Interviewer: A loop proline sits in this site on UPF0235 protein GX369_00725, an archaeal target, and the binder facing it is an antibody Fv.

The target sequence is: MALSTVLRTVQGGTEIDIMVTPNAKEPSIGEVDEWRHRLAIKVRAVPSEGRANREVCKLLQDILGQKVEILRGALDRHKTIMVPLEEDEVREKLEEALAQRR

The starting design is: VH: QVQLQQSGPRLVRPSQTLSLTCAISGDSSSGIIIFWSWIRQSPSRGLEWLGRTLVNGERKNEYAVSVKSRITVNPDTSRNQFTLQLNSVTPEDTALYYCARSSFRRGKGAFQYWGQGTLVTVSS VL: QSALTQPASVSGSPGQSITISCTGTSSFSERHFYVTWYQQHPDKAPKVLLYYNSNRPSGVSSRFSGSKSGNTASLTISGLQAEDQADYHCSSVGKGFRQVFGGGTKLTVL

Predicted structure:
Amino acid sequence: MALSTVLRTVQGGTEIDIMVTPNAKEPSIGEVDEWRHRLAIKVRAVPSEGRANREVCKLLQDILGQKVEILRGALDRHKTIMVPLEEDEVREKLEEALAQRR
Amino acid sequence: QVQLQQSGPRLVRPSQTLSLTCAISGDSSSGIIIFWSWIRQSPSRGLEWLGRTLVNGERKNEYAVSVKSRITVNPDTSRNQFTLQLNSVTPEDTALYYCARSSFRRGKGAFQYWGQGTLVTVSS
Amino acid sequence: QSALTQPASVSGSPGQSITISCTGTSSFSERHFYVTWYQQHPDKAPKVLLYYNSNRPSGVSSRFSGSKSGNTASLTISGLQAEDQADYHCSSVGKGFRQVFGGGTKLTVL
């Protein structure tokens, strides 16, 4: 339900709207921000370097089993991610990752 | 500057495996998703997408339903090439075969780069 | 039968405008119906004319334009020229992210 607000089917893949929080202890997927309709993602890197983007893409690749691309917001904490998977598969894998947090 | 060069036999007998290779040059971009696809063209069916693979990605290939049971697309990123294998061919597989490359960053997934085409005849 | 329907042929005279349609079956969602148009001259590979319904790549004449209404996309060629005589193909993404081509349209310039 909440994930449906951050996922968007497009030609060739699924877009994921995320919000990045830097300076975390470990990279992790967080909850959906119901006001912003963005999936929270925490990274260790500071935002002034490309490391934050690499950590986001690595984390999402590990969860989704597929290479991802940042389409928008490369210099912004609000980013849009593209992955060449169907929305239902993306939802299932994100739900599985969120469940494994607890 | 991206160029795709095809190679492979032009005559294949029924029940055999059709194999084609596509070598890509002038293309190298980290941080973007690149698709390599096979497309064929015949008078009776027009253009027909057969399948795709992702460069440097997971093995999440997609294949057309019509050939899914017979097709394999294998990337070889170390040589910057990929192959088509189509098993158990019949004369209905006679077509002009193209390889193609696309990405989201340019053309929103459109096939902007094509190989020269290989006319493959399936006949005894 | 293709999930994208194009007329088999269209014709026009030099200087006129013509329109080629591409209609998706009910299996396409109107919200997610996006079309790429290709031009193909004899013995050549297809070339992108428009993508995402109306976006024109660098090097494509502004005489080519596109639009969409519901599940029907349209390619319009204005100021028709002899060199426009070719086959025109539409494509889109169908169920399961599988690519789909229309049957193609042969344009004759009289």
């Amino acid at each position: 339900m909440a994930l449906s607000t951050v996922l968007r089917t497009v030609q060739g893949g699924t877009e994921i709207d995320i919000m990045v929080t830097p300076n975390a202890k470990e990279p992790s997927i967080g909850e959906v921000d119901e006001w912003r309709h963005r999936l929270a993602i925490k990274v260790r890197a500071v935002p002034s370097e490309g490391r934050a983007n690499r950590e986001v893409c690595k984390l999402l690749q590990d969860i989704l089993g597929q290479k991802v691309e940042i389409l928008r917001g490369a210099l912004d904490r609000h980013k849009t991610i593209m992955v060449p998977l169907e929305e239902d598969e993306v939802r299932e894998k994100l739900e599985e990752a969120l469940a494994q947090r607890r | 500057q991206v160029q795709l060069q095809q190679s492979g036999p032009r005559l294949v007998r029924p029940s055999q495996t059709l194999s084609l290779t596509c070598a890509i040059s002038g293309d190298s971009s980290s941080g973007i998703i690149i698709f390599w696809s096979w497309i064929r063209q015949s008078p009776s069916r027009g253009l027909e997408w057969l399948g795709r693979t992702l460069v440097n990605g997971e093995r999440k290939n997609e294949y057309a339903v019509s050939v899914k049971s017979r097709i394999t697309v294998n990337p070889d990123t170390s040589r910057n090439q990929f192959t088509l294998q189509l098993n158990s061919v019949t004369p209905e597989d006679t077509a002009l075969y193209y390889c193609a490359r696309s990405s989201f960053r340019r053309g929103k997934g459109a096939f902007q780069y094509w190989g020269q085409g290989t006319l493959v005849t399936v006949s005894s | 039968q293709s999930a994208l329907t194009q007329p088999a042929s269209v014709s026009g005279s030099p200087g006129q405008s013509i329109t080629i349609s591409c209609t998706g079956t009910s299996s396409f969602s109107e919200r997610h119906f996006y079309v790429t148009w290709y031009q193909q001259h004899p013995d050549k590979a297809p070339k992108v004319l428009l993508y995402y319904n109306s976006n024109r790549p660098s090097g494509v004449s502004s005489r080519f334009s596109g639009s969409k209404s519901g599940n029907t996309a349209s390619l319009t060629i204005s100021g028709l020229q002899a060199e426009d005589q070719a086959d025109y193909h539409c494509s889109s993404v169908g169920k399961g992210f599988r690519q789909v081509f229309g049957g193609g349209t042969k344009l004759t310039v009289l």

How should I read the comparisons?

Designer: Every structure and every verdict on binding is computed, not measured. Each variant is made from the running best and compared with it. Numbering is sequential along each chain, and the proline is target Pro84.

Interviewer: Heavy-chain Ile32, in CDR-H1, rests against target Glu69, and a backbone hydrogen bond links it to Lys67. What does I32S do?

Designer: It is predicted to be neutral, so isoleucine stays. Serine hydrogen-bonds to target Glu69, which may make up for the contacts it gives up.

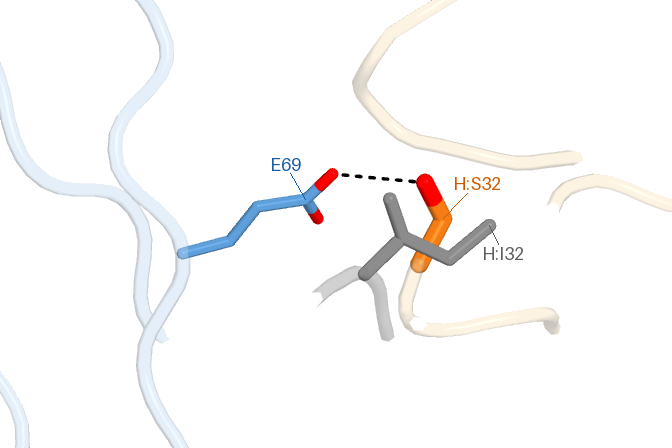
Heavy-chain I32S beside target Glu69, with the old side chain gray, the new one orange and target residues blue. The close-ups each come from a single predicted structure, whose polar contacts are dashed; the text counts only contacts that most of the models share.

Interviewer: Light-chain His32, in CDR-L1, lies against target Thr9. How does H32S fare?

Designer: It ranks lower. The variant has no reliable pose, so I can only infer that serine is too short to replace the ring's contact.

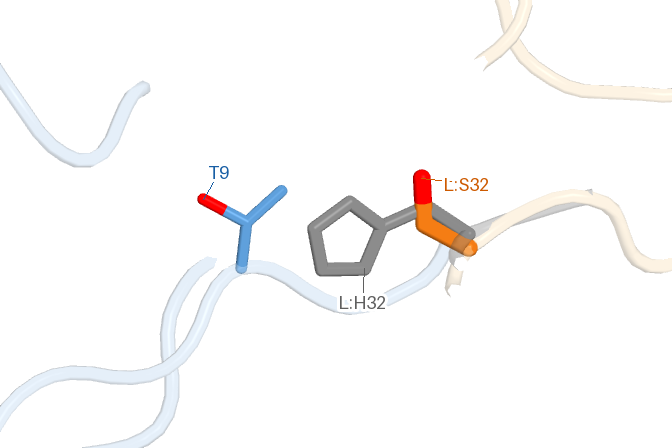
Light-chain H32S near target Thr9, with the variant laid onto the earlier design's pose.

Interviewer: Light-chain Phe97, in CDR-L3, covers target Gly12, Gly13, Leu85 and Glu86. What about F97K?

Designer: Predicted binding is far weaker, and the complex's arrangement is uncertain. Despite the nearby glutamate, this patch of glycines and leucine probably suits a nonpolar side chain better than a charge.

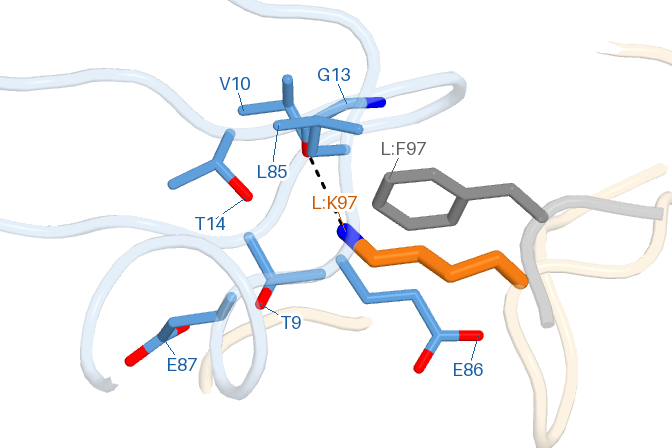
Light-chain F97K among target Thr9, Gly13, Leu85 and Glu86.

Interviewer: Heavy-chain Gly31 only grazes target Lys67 and Glu69. Does G31S matter?

Designer: The ranking is about the same, and glycine is retained. Serine just brushes target Glu69, so the small addition seems to find little to do.

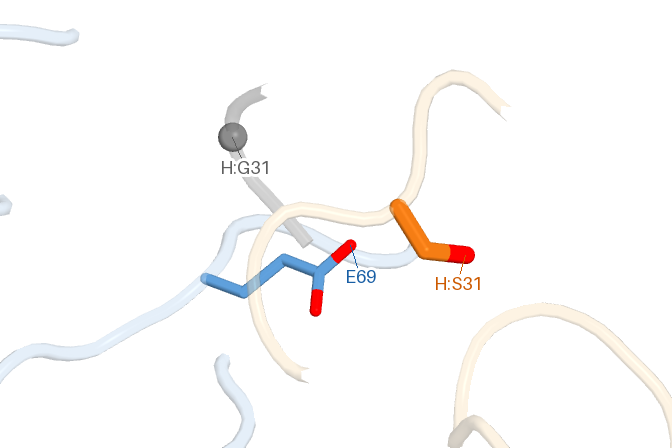
Heavy-chain G31S near target Glu69, with the old binder laid onto the new pose.

Interviewer: Heavy-chain Phe35 sits against target Pro84. What happens with F35R?

Designer: The modelled interaction gets much weaker, with no dependable pose to inspect. Aromatic rings pair well with proline's ring, and a flexible, charged arginine is probably a poor substitute.

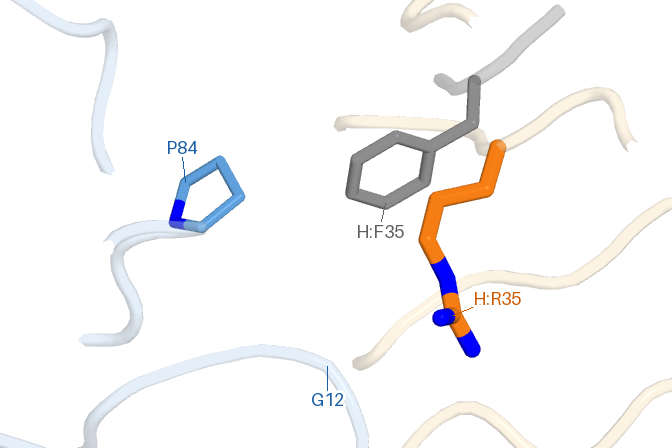
Heavy-chain F35R with target Gly12 and Pro84.

Interviewer: Light-chain Gly96 hydrogen-bonds through its backbone to target Glu86. And G96Y?

Designer: That is predicted to be deleterious. Its contacts can't be read with confidence, but tyrosine may crowd the loop or disfavor a backbone shape that glycine adopts easily.

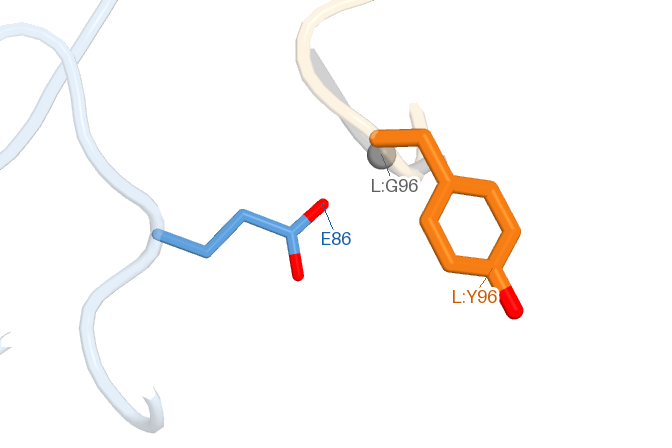
Light-chain G96Y beside target Glu86.

Interviewer: Heavy-chain Ile33 nestles among target Lys67, Val68, Glu69 and Pro84, with a backbone hydrogen bond to Glu69. How does I33N compare?

Designer: It ranks far lower and gives no trustworthy pose. Asparagine is similar in size but polar, so the likely loss is hydrophobic packing between the target's strand and the proline.

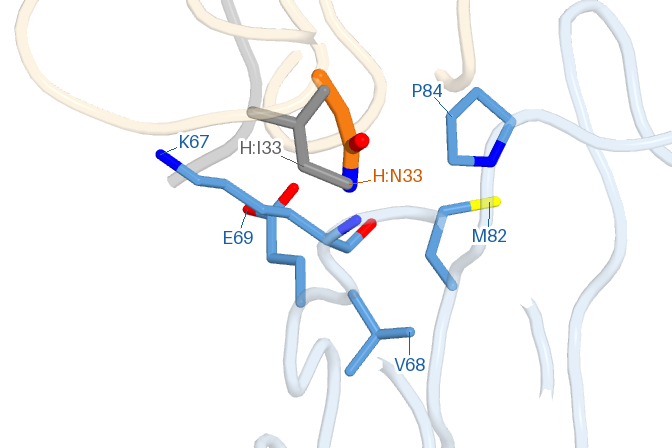
Heavy-chain I33N among target Lys67, Val68, Glu69, Met82 and Pro84.

Interviewer: Back at light-chain Phe97, over target Gly12, Gly13, Leu85 and Glu86, what does F97W do?

Designer: Predicted binding is much weaker. Where the tryptophan sits is unclear, but its larger ring may not fit between these target segments. Being aromatic is evidently not enough.

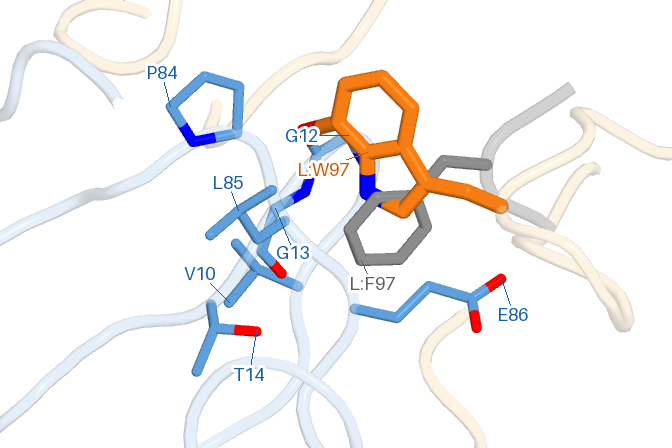
Light-chain F97W with target Gly12, Gly13, Pro84, Leu85 and Glu86.

Interviewer: And if heavy-chain Phe35, the ring against target Pro84, takes the mutation F35D?

Designer: It is predicted to be strongly deleterious, without a settled pose. Since both charges fare badly here, the shared problem is probably the loss of a nonpolar face for the proline.

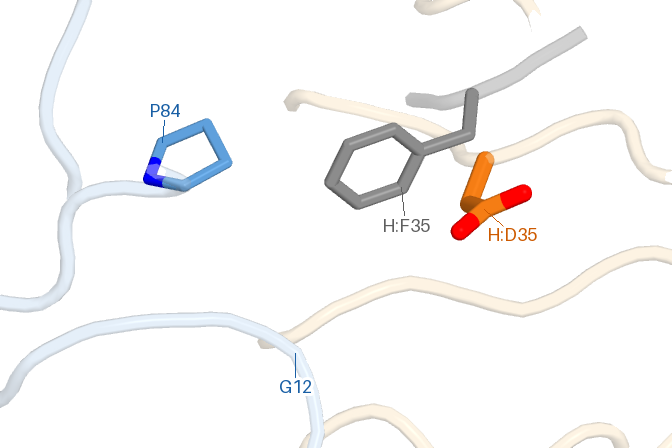
Heavy-chain F35D with target Gly12 and Pro84.

Interviewer: Light-chain Val93 leans on target Gln11. What comes of V93T?

Designer: Predicted binding hardly changes, and the starting design remains the running best. Threonine has roughly valine's shape and hydrogen-bonds to the backbone of target Gly12. That bond may only repay the cost of taking its hydroxyl out of water.

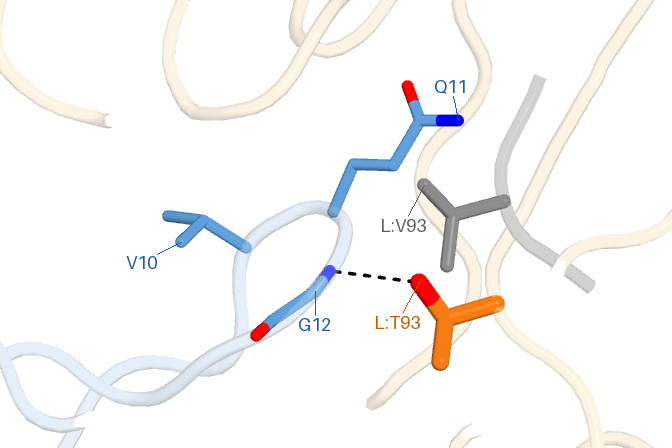
Light-chain V93T beside target Val10, Gln11 and Gly12.

Interviewer: Light-chain Phe97 still contacts target Gly12, Gly13, Leu85 and Glu86. What about F97L?

Designer: Predicted binding is stronger, and this becomes the running best. Leucine touches the same residues. Elsewhere, heavy-chain Phe104 reaches target Val83, light-chain Arg31 hydrogen-bonds to the backbone of target Ser4, and light-chain Ser91 to target Gln11. Taken with lysine and tryptophan, this suggests that a compact hydrophobic residue lets the surrounding loops settle closer.

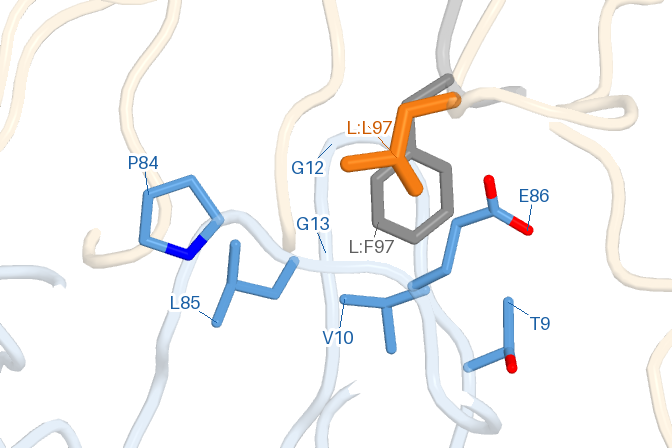
Light-chain F97L with target Gly12, Gly13, Pro84, Leu85 and Glu86.

Interviewer: With that leucine in place, light-chain Ser92 makes only glancing contact with target Gln11. How does S92A do?

Designer: It ranks about level and isn't carried forward. Alanine has no consistent target contact, and heavy-chain Ile33 loses its packing against target Lys67. The serine hydroxyl appears to contribute little.

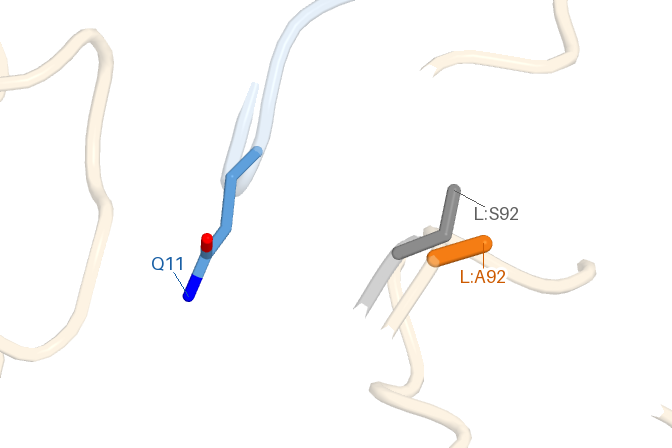
Light-chain S92A near target Gln11.

Interviewer: Heavy-chain Phe104, in CDR-H3, spans target Gly12, Gly13, Leu71, Met82, Val83 and Pro84. What follows from F104L?

Designer: The modelled interaction gets much stronger, making this the running best. Leucine keeps target Gly12, Met82, Val83 and Pro84. Heavy-chain Lys108 gains a backbone-to-backbone hydrogen bond with target Gly12, light-chain Gln99 bonds to the backbone of target Gln11, and heavy-chain Lys60 meets target Leu85. The smaller side chain touches less itself, but plausibly lets its neighbors engage.

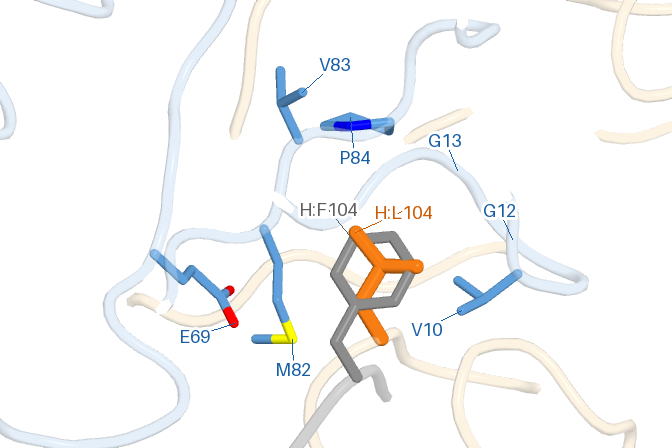
Heavy-chain F104L among target Gly12, Gly13, Met82, Val83 and Pro84.

Interviewer: Heavy-chain Leu104 now lies on target Gly12, Met82, Val83 and Pro84. Where does L104W land?

Designer: It ranks far lower, so leucine stays. Tryptophan keeps those partners, adds target Glu69 and Leu71, and hydrogen-bonds to the backbone of Gln11. Heavy-chain Ile32 also gains contact with target Glu69. However, heavy-chain Ile33 loses its packing on that glutamate, heavy-chain Phe35 leaves target Pro84, and heavy-chain Lys108 loses its bond to target Gly12. The bulky ring seems to win contacts by displacing more useful ones.

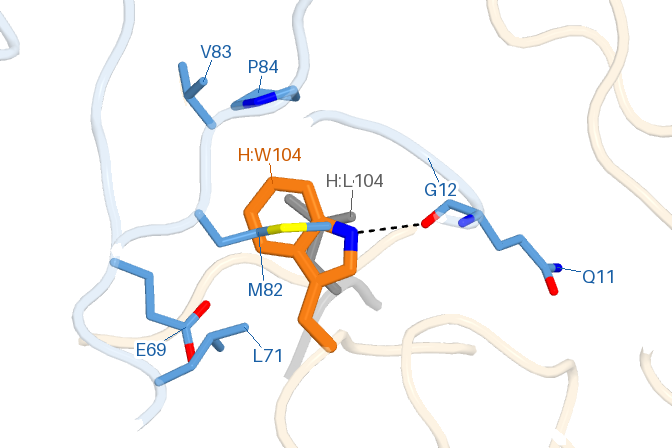
Heavy-chain L104W among target Gln11, Gly12, Glu69, Leu71, Met82 and Pro84.

Interviewer: Light-chain Tyr34 scarcely reaches target Thr9. What is the effect of Y34K?

Designer: It is predicted to be beneficial and joins the running best. Lysine hydrogen-bonds to the backbone of target Thr9, perhaps because its flexible chain can reach a carbonyl that the rigid ring cannot. Heavy-chain Arg59 gains a salt bridge with target Glu89, and light-chain Arg31 settles against target Ser4. Packing is lost between heavy-chain Lys60 and target Leu85, and between light-chain Gln99 and target Gln11.

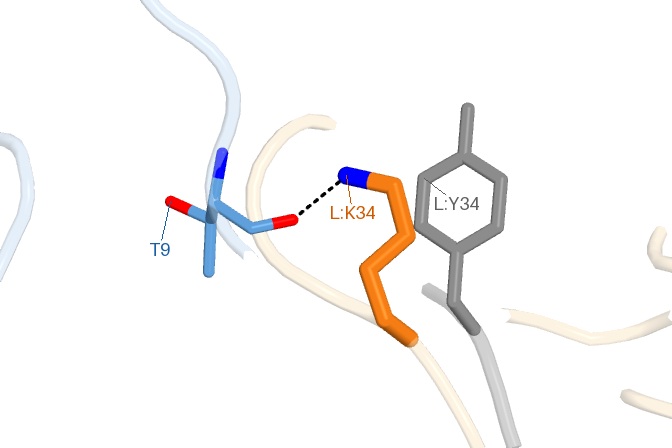
Light-chain Y34K beside target Thr9.

Interviewer: Light-chain His32 now touches target Glu87 as well as Thr9. How does H32S fare in this setting?

Designer: Predicted binding is weaker, so histidine is kept. Serine only skims target Thr9. Heavy-chain Leu104 loses target Val83 and Pro84, and the salt bridge from heavy-chain Arg59 to target Glu89 goes. New contacts, heavy-chain Lys60 with target Leu85 and light-chain Val93 with target Val10, apparently don't compensate. The ring may help set the binder's overall position.

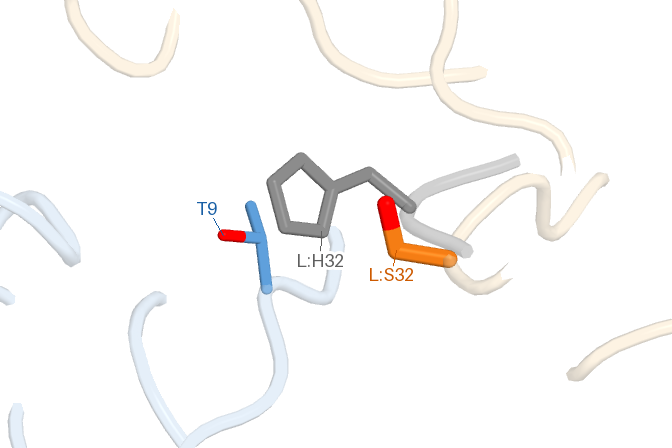
Light-chain H32S near target Thr9, with the old binder laid onto the new pose.

Interviewer: Heavy-chain Lys108 lies along target Val10, pairs its backbone with those of Gln11 and Gly12, and forms a salt bridge with Glu15. It is also near the like charge of target Arg72. What does K108G do?

Designer: The modelled interaction gets weaker, and lysine remains. Glycine hardly meets target Gln11. Heavy-chain Arg52 gains a hydrogen bond to that residue's backbone, heavy-chain Lys60 touches target Leu85, and heavy-chain Arg105 trades its bond to the backbone of target Ile70 for packing against Glu69. Heavy-chain Arg59 loses its salt bridge, and light-chain Arg31 its bond to target Ser4. Lysine's packing and charge pairing likely outweigh any repulsion from target Arg72.

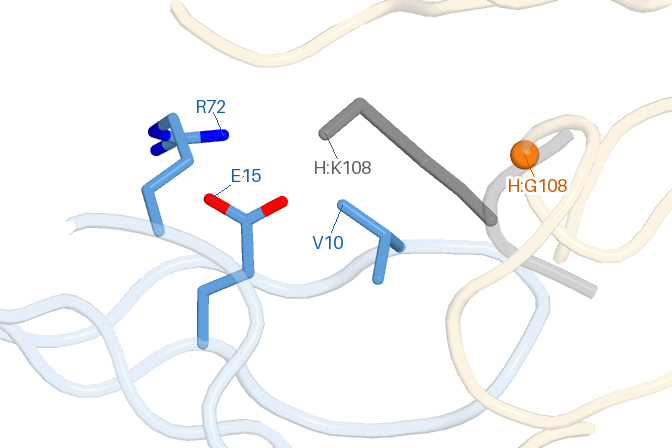
Heavy-chain K108G with target Val10, Glu15 and Arg72.

Interviewer: Which design ranks highest overall?

Designer: The one carrying light-chain F97L, heavy-chain F104L and light-chain Y34K, whose predicted binding is far stronger than the starting design's.

Its sequence is: VH: QVQLQQSGPRLVRPSQTLSLTCAISGDSSSGIIIFWSWIRQSPSRGLEWLGRTLVNGERKNEYAVSVKSRITVNPDTSRNQFTLQLNSVTPEDTALYYCARSSLRRGKGAFQYWGQGTLVTVSS VL: QSALTQPASVSGSPGQSITISCTGTSSFSERHFKVTWYQQHPDKAPKVLLYYNSNRPSGVSSRFSGSKSGNTASLTISGLQAEDQADYHCSSVGKGLRQVFGGGTKLTVL

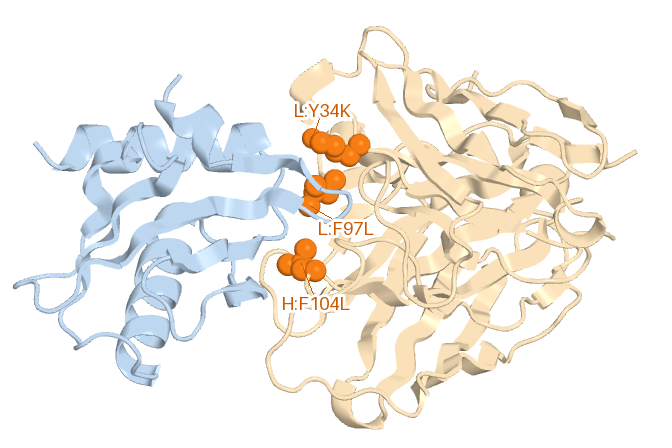
The whole final complex, with the target pale blue, the binder pale orange and side chains that differ from the start as orange spheres.

Interviewer: So what does this target want from a binder?

Designer: The predictions favor well-fitted nonpolar side chains around target Pro84 and Gly12: isoleucine at heavy-chain 33, phenylalanine at heavy-chain 35, and leucine at both heavy-chain 104 and light-chain 97. At those last two positions, leucine ranks above phenylalanine, and tryptophan is strongly disfavored.

Around that core, they favor lysine at light-chain 34 for the backbone of target Thr9, histidine at light-chain 32 against target Thr9 and Glu87, lysine at heavy-chain 108 for target Val10 and Glu15, and glycine at light-chain 96 beside target Glu86. The small substitutions at heavy-chain 31 and 32 and light-chain 92 and 93 make little predicted difference.

They argue against polar or charged replacements in the core, and against bulk that adds contacts of its own at its neighbors' expense.